User: The target is a carrier domain-containing protein from Actinomycetes.

Target sequence: MHAEDARAELRQQIFSLLTEVAGGVLENQTIEADTEFPETGMSSIEYLALIEKIETKLDVFIDLEENEDLTTVDKFCDYLLEQVPSA

Starting antibody Fv, numbered sequentially along each chain: VH: EVQLVQSGAEVKKPGSSVKVSCKASGGSLTNIEISWVRQAPGQGLEWMGAIGLESGTANYAQKFQGRVTITADESTSTAYMELSSLRSEDTAVYYCARQIFDKPALQYWGQGTLVTVSS VL: NFMLTQPHSVSESPGKTVTISCTRSSGSFGRAGVQWYQQRPGSAPTTVIYENNKRPSGVPDRFSGSIDSSSNSASLTISGLKTEDEADYYCQSAPFSTNALVFGGGTKLTVL

Structure prediction before any mutation:
């Protein structure tokens, strides 16, 4: 699988989970892969819910103490591709 | 150092409204949330709602939905909590507290604002 | 959609160890975790434990926290008790479904 295909797939998975967590807040916004989550009105509780959903879906552990800047979809993609390379 | 400074004590009549301010200073002021927590005399802590200072987006505890309005002025780093239709059971100390995005803790607390509702 | 239940009061002598429990009625603590706040009389609360077992800067290491999944409870443990530890202690968590913070009822610690 090509790296760009793996990244695009991961991006879509994270967007899907993002919608599950914060759909109402995000319903009238265009969220890009580089949009900062706090600027969207996402709460800390919604963010932690997103982390938990990502961990469950991808069967990974995200160490927030070492990764303070996981605040955009792109940043999650960068981080997760290093931890769980596709195929 | 982070500080949260609240407006002074208020005495209100039943049926009126109160608006308490909370000015944040010190540390990074990006990506913060301000929660409002009240404590009736001799009672525990009760969460009322929160607002993202940058986004201006608020959410509320179900108990207070329709009576509380939380707003923010990003330019002065100030959050406001307004509670309407006051009753005697709304007599409490009202705290603001700061949460950093991606942290679940209310890390810094204001000094509290006593609101007394008396007939 | 859950409650956090704490004992109303606990007491212990200076130099001893006390444990304050916080039982969650439904669902696991998860990433919301448990936070612990200390409130001395007439003062605002301060954080002594966050994210289950972490101490903010300036909180002595005699304060510790833990989670017991089997009983769905959290514990705040204070060793080497000092008279200044006499305060009310609140646990706090959150349900992801309501985007709200939930506090326990509080525990009054008396140091005799």
């Amino acid at each position: 699988m090509h790296a760009e295909d793996a990244r695009a797939e991961l991006r879509q998975q994270i967007f899907s989970l993002l919608t599950e967590v914060a759909g109402g807040v995000l319903e009238n916004q265009t969220i890009e892969a580089d949009t900062e989550f706090p600027e969207t009105g996402m709460s800390s509780i919604e963010y932690l819910a997103l982390i938990e959903k990502i961990e469950t879906k991808l069967d990974v552990f995200i160490d927030l103490e070492e990764n303070e800047d996981l605040t955009t979809v792109d940043k999650f993609c960068d981080y997760l591709l290093e931890q769980v390379p596709s195929a | 150092e982070v500080q949260l400074v609240q407006s002074g004590a208020e005495v209100k009549k039943p049926g009126s409204s109160v608006k308490v301010s909370c000015k944040a200073s010190g540390g990074s002021l990006t990506n913060i949330e301000i929660s409002w927590v009240r404590q009736a005399p001799g009672q525990g802590l009760e969460w009322m709602g929160a607002i993202g200072l940058e986004s201006g987006t608020a959410n509320y505890a179900q108990k207070f939905q329709g009576r509380v309005t939380i707003t923010a002025d990003e330019s002065t780093s100030t959050a406001y909590m307004e509670l309407s239709s006051l009753r005697s059971e709304d007599t409490a100390v009202y705290y603001c507290a700061r949460q950093i995005f991606d942290k679940p803790a209310l890390q810094y607390w204001g000094q509290g604002t006593l609101v007394t509702v008396s007939s | 959609n859950f409650m956090l239940t704490q004992p109303h009061s606990v007491s212990e002598s200076p130099g001893k160890t006390v444990t304050i429990s916080c039982t969650r009625s439904s669902g696991s603590f998860g990433r919301a975790g448990v936070q612990w706040y200390q409130q001395r009389p007439g003062s605002a609360p301060t954080t002594v434990i966050y994210e289950n077992n972490k101490r903010p800067s300036g909180v002595p290491d005699r304060f510790s926290g833990s989670i017991d999944s089997s009983s769905n409870s959290a514990s705040l443990t204070i060793s080497g008790l000092k008279t200044e530890d006499e305060a009310d202690y609140y646990c706090q968590s959150a349900p992801f479904s309501t985007n709200a913070l939930v506090f326990g009822g509080g525990t009054k610690l008396t140091v005799l």

Reply: All structures and outcomes here are predicted, and none is measured.

User: What does E to P at VH position 33 do to binding?

Reply: Decline, and the predicted drop is large. VH E33 rests against target S43 and S44, hydrogen bonding to both the backbone and side chain of S44. With proline, the antibody cannot be placed reliably on the target. Proline cannot make those bonds and also constrains the backbone, so either effect could be responsible. The starting sequence remains the working design.

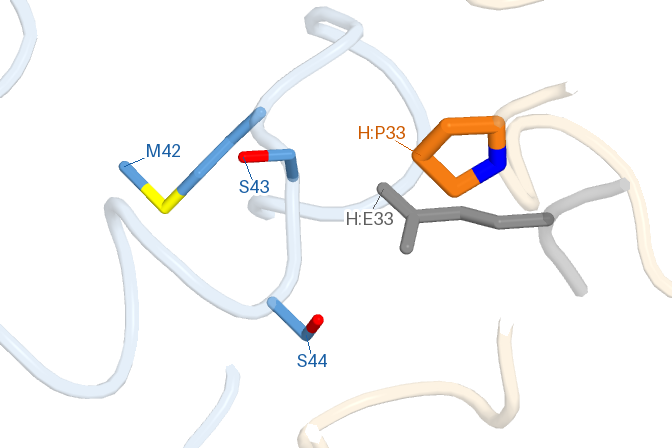
E to P at VH position 33, with the old side chain gray, the new one orange, and target M42, S43 and S44 blue. Dashes in these pictures mark polar contacts in a single prediction; the text counts only contacts that most of the models share.

User: After D to G at VH position 102, does the antibody attach better than before?

Reply: Yes, it is predicted to attach better. The aspartate lies against target Y47, whereas the glycine makes a backbone hydrogen bond to target S44. Glycine's flexibility may let CDR-H3 settle into that bond, and shedding a negative charge may suit this acidic target. The mutation joins the working design.

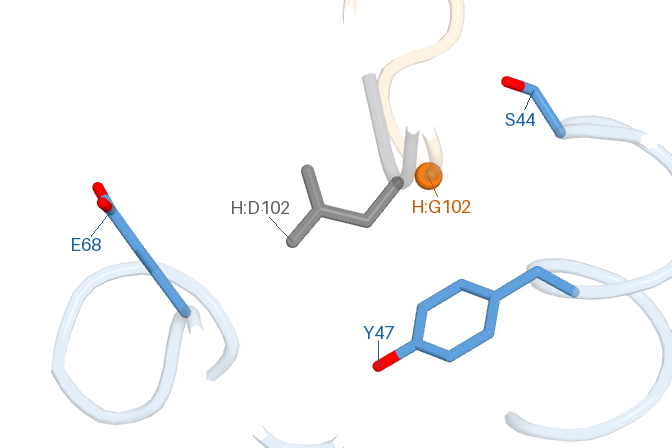
D to G at VH position 102, with target S44, Y47 and E68.

User: True or false: with F to W at VL position 96, the antibody no longer binds as well as the working design.

Reply: True, its predicted binding is weaker. VL F96 lies along a target helix, covering I45, L48, A49 and E52. Tryptophan instead meets target E52 and K53. The larger ring probably fits the hydrophobic patch poorly and is displaced toward charged residues. Phenylalanine stays.

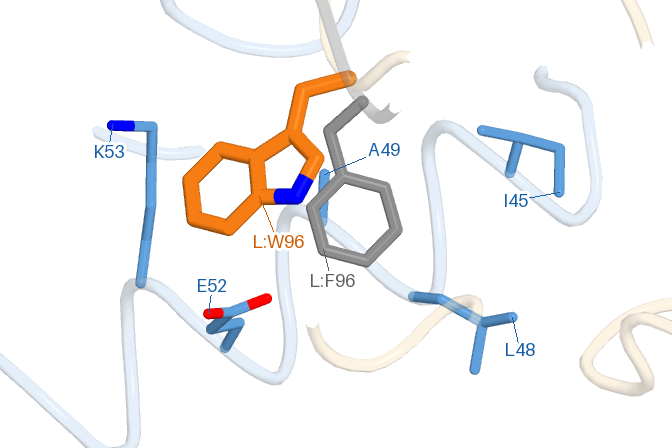
F to W at VL position 96, with target I45, L48, A49, E52 and K53.

User: Weaker or stronger: the antibody with P to D at VL position 95?

Reply: Stronger, by a large predicted margin. Both residues only graze target I45, so the contacts do not explain the gain. Replacing proline might relax CDR-L3 beside VL F96, but that is conjecture. The working design takes the aspartate.

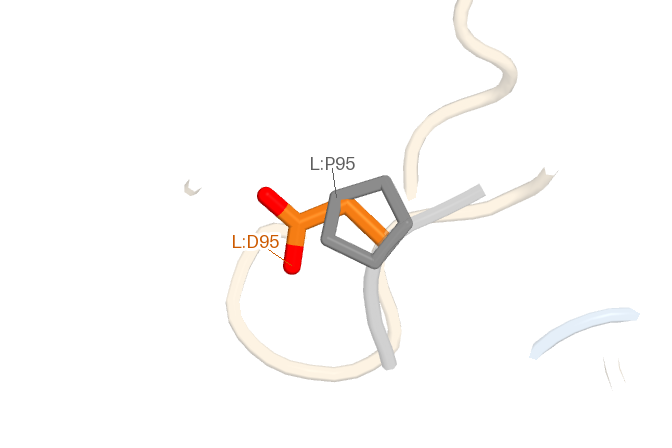
P to D at VL position 95.

User: Is the variant with N to Y at VH position 31 and K to Q at VH position 103 an improvement over the working design?

Reply: No, it is predicted to be on par. Tyrosine sits against target P38, as asparagine does. VH K103 forms a salt bridge with target E68, while glutamine only brushes target S44. The mutations could each be neutral or could offset one another. Neither is kept.

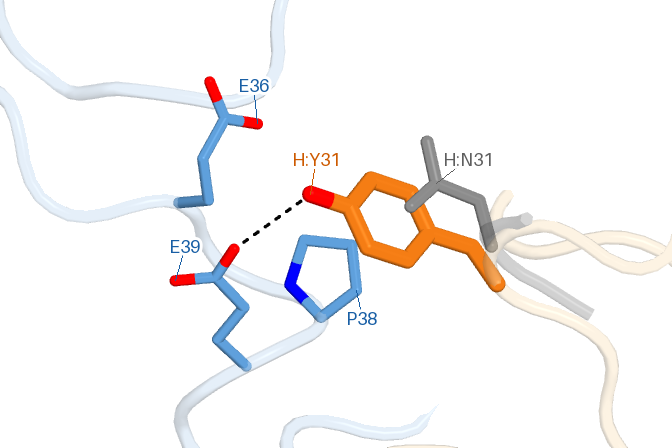
N to Y at VH position 31, with target E36, P38 and E39.

User: Give a verdict on the binding consequence of T to A at VL position 98.

Reply: None, as modelled. Neither residue keeps a lasting contact with the target, so threonine's hydroxyl seems to offer the interface little. The working design is unchanged.

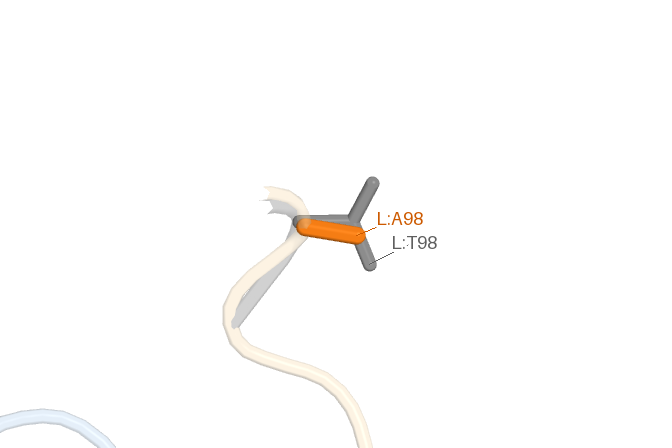
T to A at VL position 98.

User: With I to E at VH position 100 and P to L at VH position 104, does the antibody attach better?

Reply: Yes, it is expected to attach better. In the working design, VH I100 only skims target S44, and VH P104 hardly reaches target L48. Now VH E100 hydrogen bonds to S44 through its backbone, and VH L104 nestles against target S44, I45 and L48. Leucine plausibly covers the hydrophobic helix face more fully, but the mutations come together, so neither can take the credit alone. Both are carried forward.

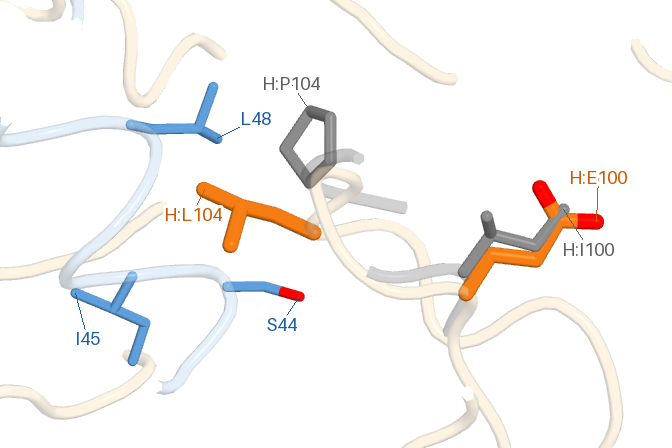
I to E at VH position 100 and P to L at VH position 104, with target S44, I45 and L48.

User: True or false: K to Q at VH position 103, on its own, weakens binding relative to the working design.

Reply: False; it is predicted to bind just as well. In this working design the lysine has only a glancing contact with target S44, as does glutamine. The backbone hydrogen bond from VH E100 to target S44 disappears, which suggests that bond is dispensable. Lysine is retained.

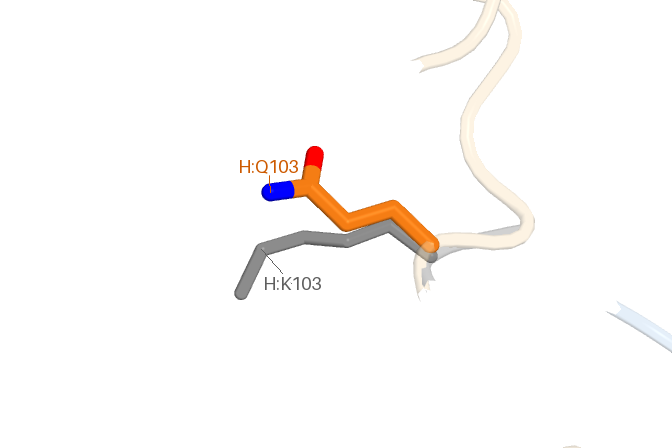
K to Q at VH position 103.

User: Is binding weaker or stronger with K to H at VL position 54?

Reply: Neither, according to the prediction. Lysine's salt bridge with target E65 gives way to a hydrogen bond from histidine to the same residue. A polar partner appears sufficient there, even without a full positive charge. The mutation is not adopted.

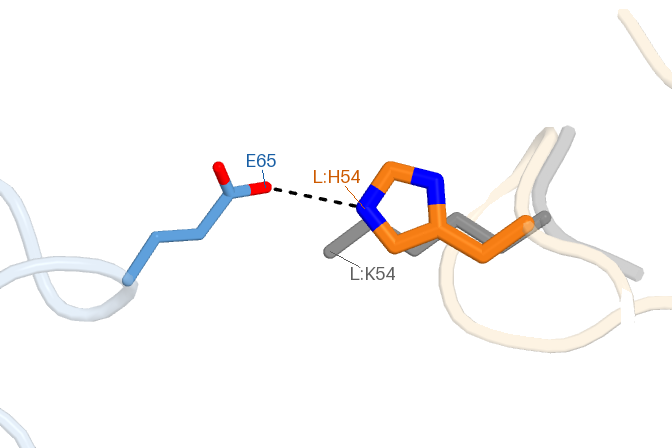
K to H at VL position 54, with target E65.

User: Does Q to S at VH position 99 improve on the working design?

Reply: No, computed binding is about level. Glutamine makes only marginal contact with target S44 in this design, and the shorter serine has no persistent contact, so there seems little to lose. Glutamine stays.

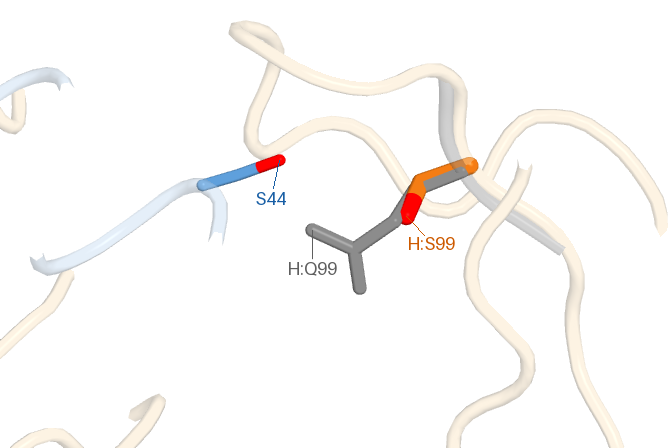
Q to S at VH position 99, with target S44.

User: What is the effect of K to R at VL position 54?

Reply: None is predicted. Arginine preserves lysine's salt bridge with target E65. Together with the histidine variant, this suggests that several hydrogen bond donors can serve that carboxylate. The working design keeps lysine.

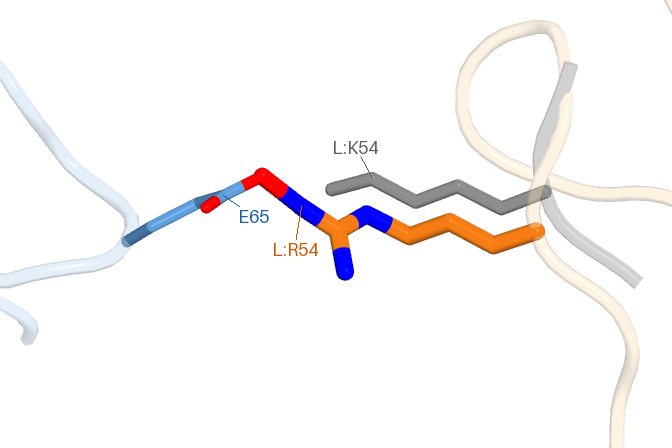
K to R at VL position 54, with target E65.

User: Does the antibody attach better after T to S at VH position 30?

Reply: No, its modelled binding is about as before. Neither side chain engages the target consistently, which probably explains why removing a methyl group matters so little. Threonine remains.

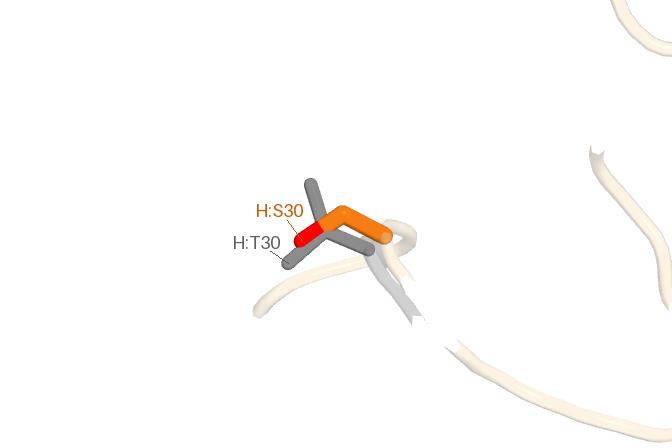
T to S at VH position 30.

User: True or false: the variant with T to A at VH position 57 binds less well than the working design.

Reply: False; it is expected to bind about equally. Both residues lie against G41 in a target loop. A small side chain seems enough for this contact, with no need for the hydroxyl. The mutation is set aside.

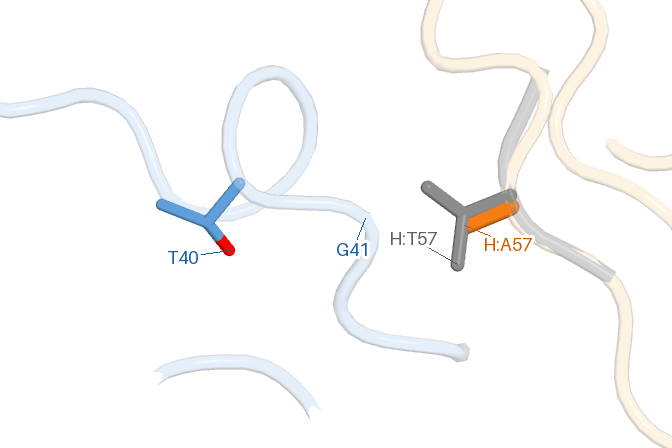
T to A at VH position 57, with target T40 and G41.

User: Weaker or stronger: R to K at VL position 31?

Reply: Neither, in the prediction. Like arginine, lysine lies across target I51 and E52, forms a salt bridge with E55 and hydrogen bonds to the backbone of I62. Its own backbone still bonds to target E52. Elsewhere, VL K54 gains close contact with target E65. A long, positively charged side chain of either kind appears to fit position 31. Arginine is kept.

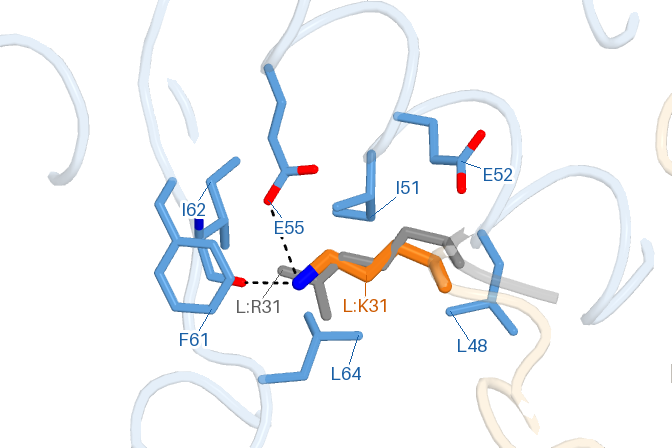
R to K at VL position 31, with target residues including I51, E52, E55 and I62.

User: Is F to Y at VL position 96 an improvement over the working design?

Reply: No, predicted binding is on par. Unlike tryptophan, tyrosine keeps phenylalanine's contacts with target I45, L48, A49 and E52. It adds a hydrogen bond to E52, and VL R31 gains contact with target L64. The new bond may only repay the cost of stripping water from the polar groups. Phenylalanine stays.

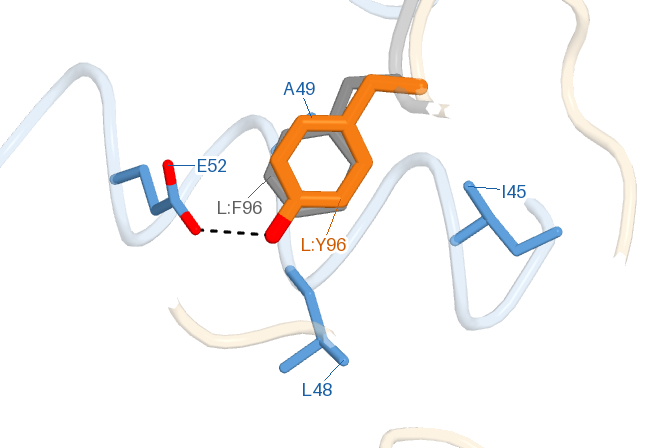
F to Y at VL position 96, with target I45, L48, A49 and E52.

User: Which design comes out best overall?

Reply: The working design with I to E at VH position 100, D to G at VH position 102, P to L at VH position 104 and P to D at VL position 95. It is predicted to bind far better than the start, with a confidently modelled interface.

Its sequence: VH: EVQLVQSGAEVKKPGSSVKVSCKASGGSLTNIEISWVRQAPGQGLEWMGAIGLESGTANYAQKFQGRVTITADESTSTAYMELSSLRSEDTAVYYCARQEFGKLALQYWGQGTLVTVSS VL: NFMLTQPHSVSESPGKTVTISCTRSSGSFGRAGVQWYQQRPGSAPTTVIYENNKRPSGVPDRFSGSIDSSSNSASLTISGLKTEDEADYYCQSADFSTNALVFGGGTKLTVL

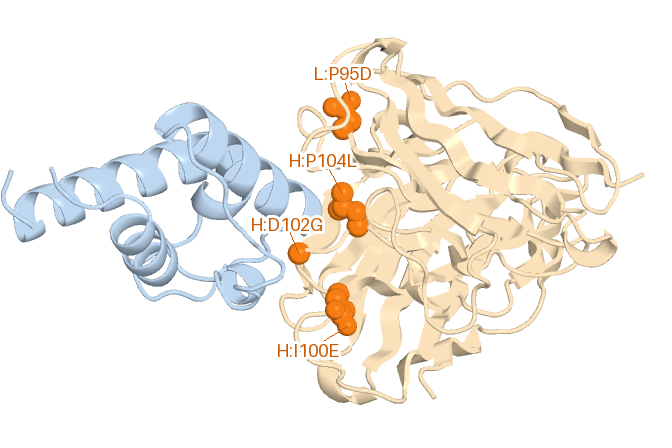
The whole final complex, with the target pale blue, the antibody pale orange and side chains that differ from the start as orange spheres.

User: What does this target want from a binder?

Reply: The predictions favor hydrogen bonds around target S43 and S44, with hydrophobic cover beside them. Glutamate at VH 33 and the backbone of glycine at VH 102 bond to S44, while VL N99 bonds to target S43 and E46. The aromatic VH F101 spans target F37, P38, M42 and Y47, although no variant tests it or VL N99.

On the target helix carrying I45, L48 and A49, they favor phenylalanine or tyrosine at VL 96, with nonpolar VL A94 and L101 alongside. Leucine at VH 104 also covers this face and is favored as a pair with glutamate at VH 100. Aspartate is strongly preferred to proline at VL 95, for reasons the contacts leave open.

At the acidic edge, they favor arginine or lysine at VL 31 for target E55, and lysine, arginine or histidine at VL 54 for target E65. VH 30, 57, 99 and 103 and VL 98 tolerate the mutations tried. The predictions argue against tryptophan at VL 96, aspartate at VH 102 and, especially, proline at VH 33 or VL 95.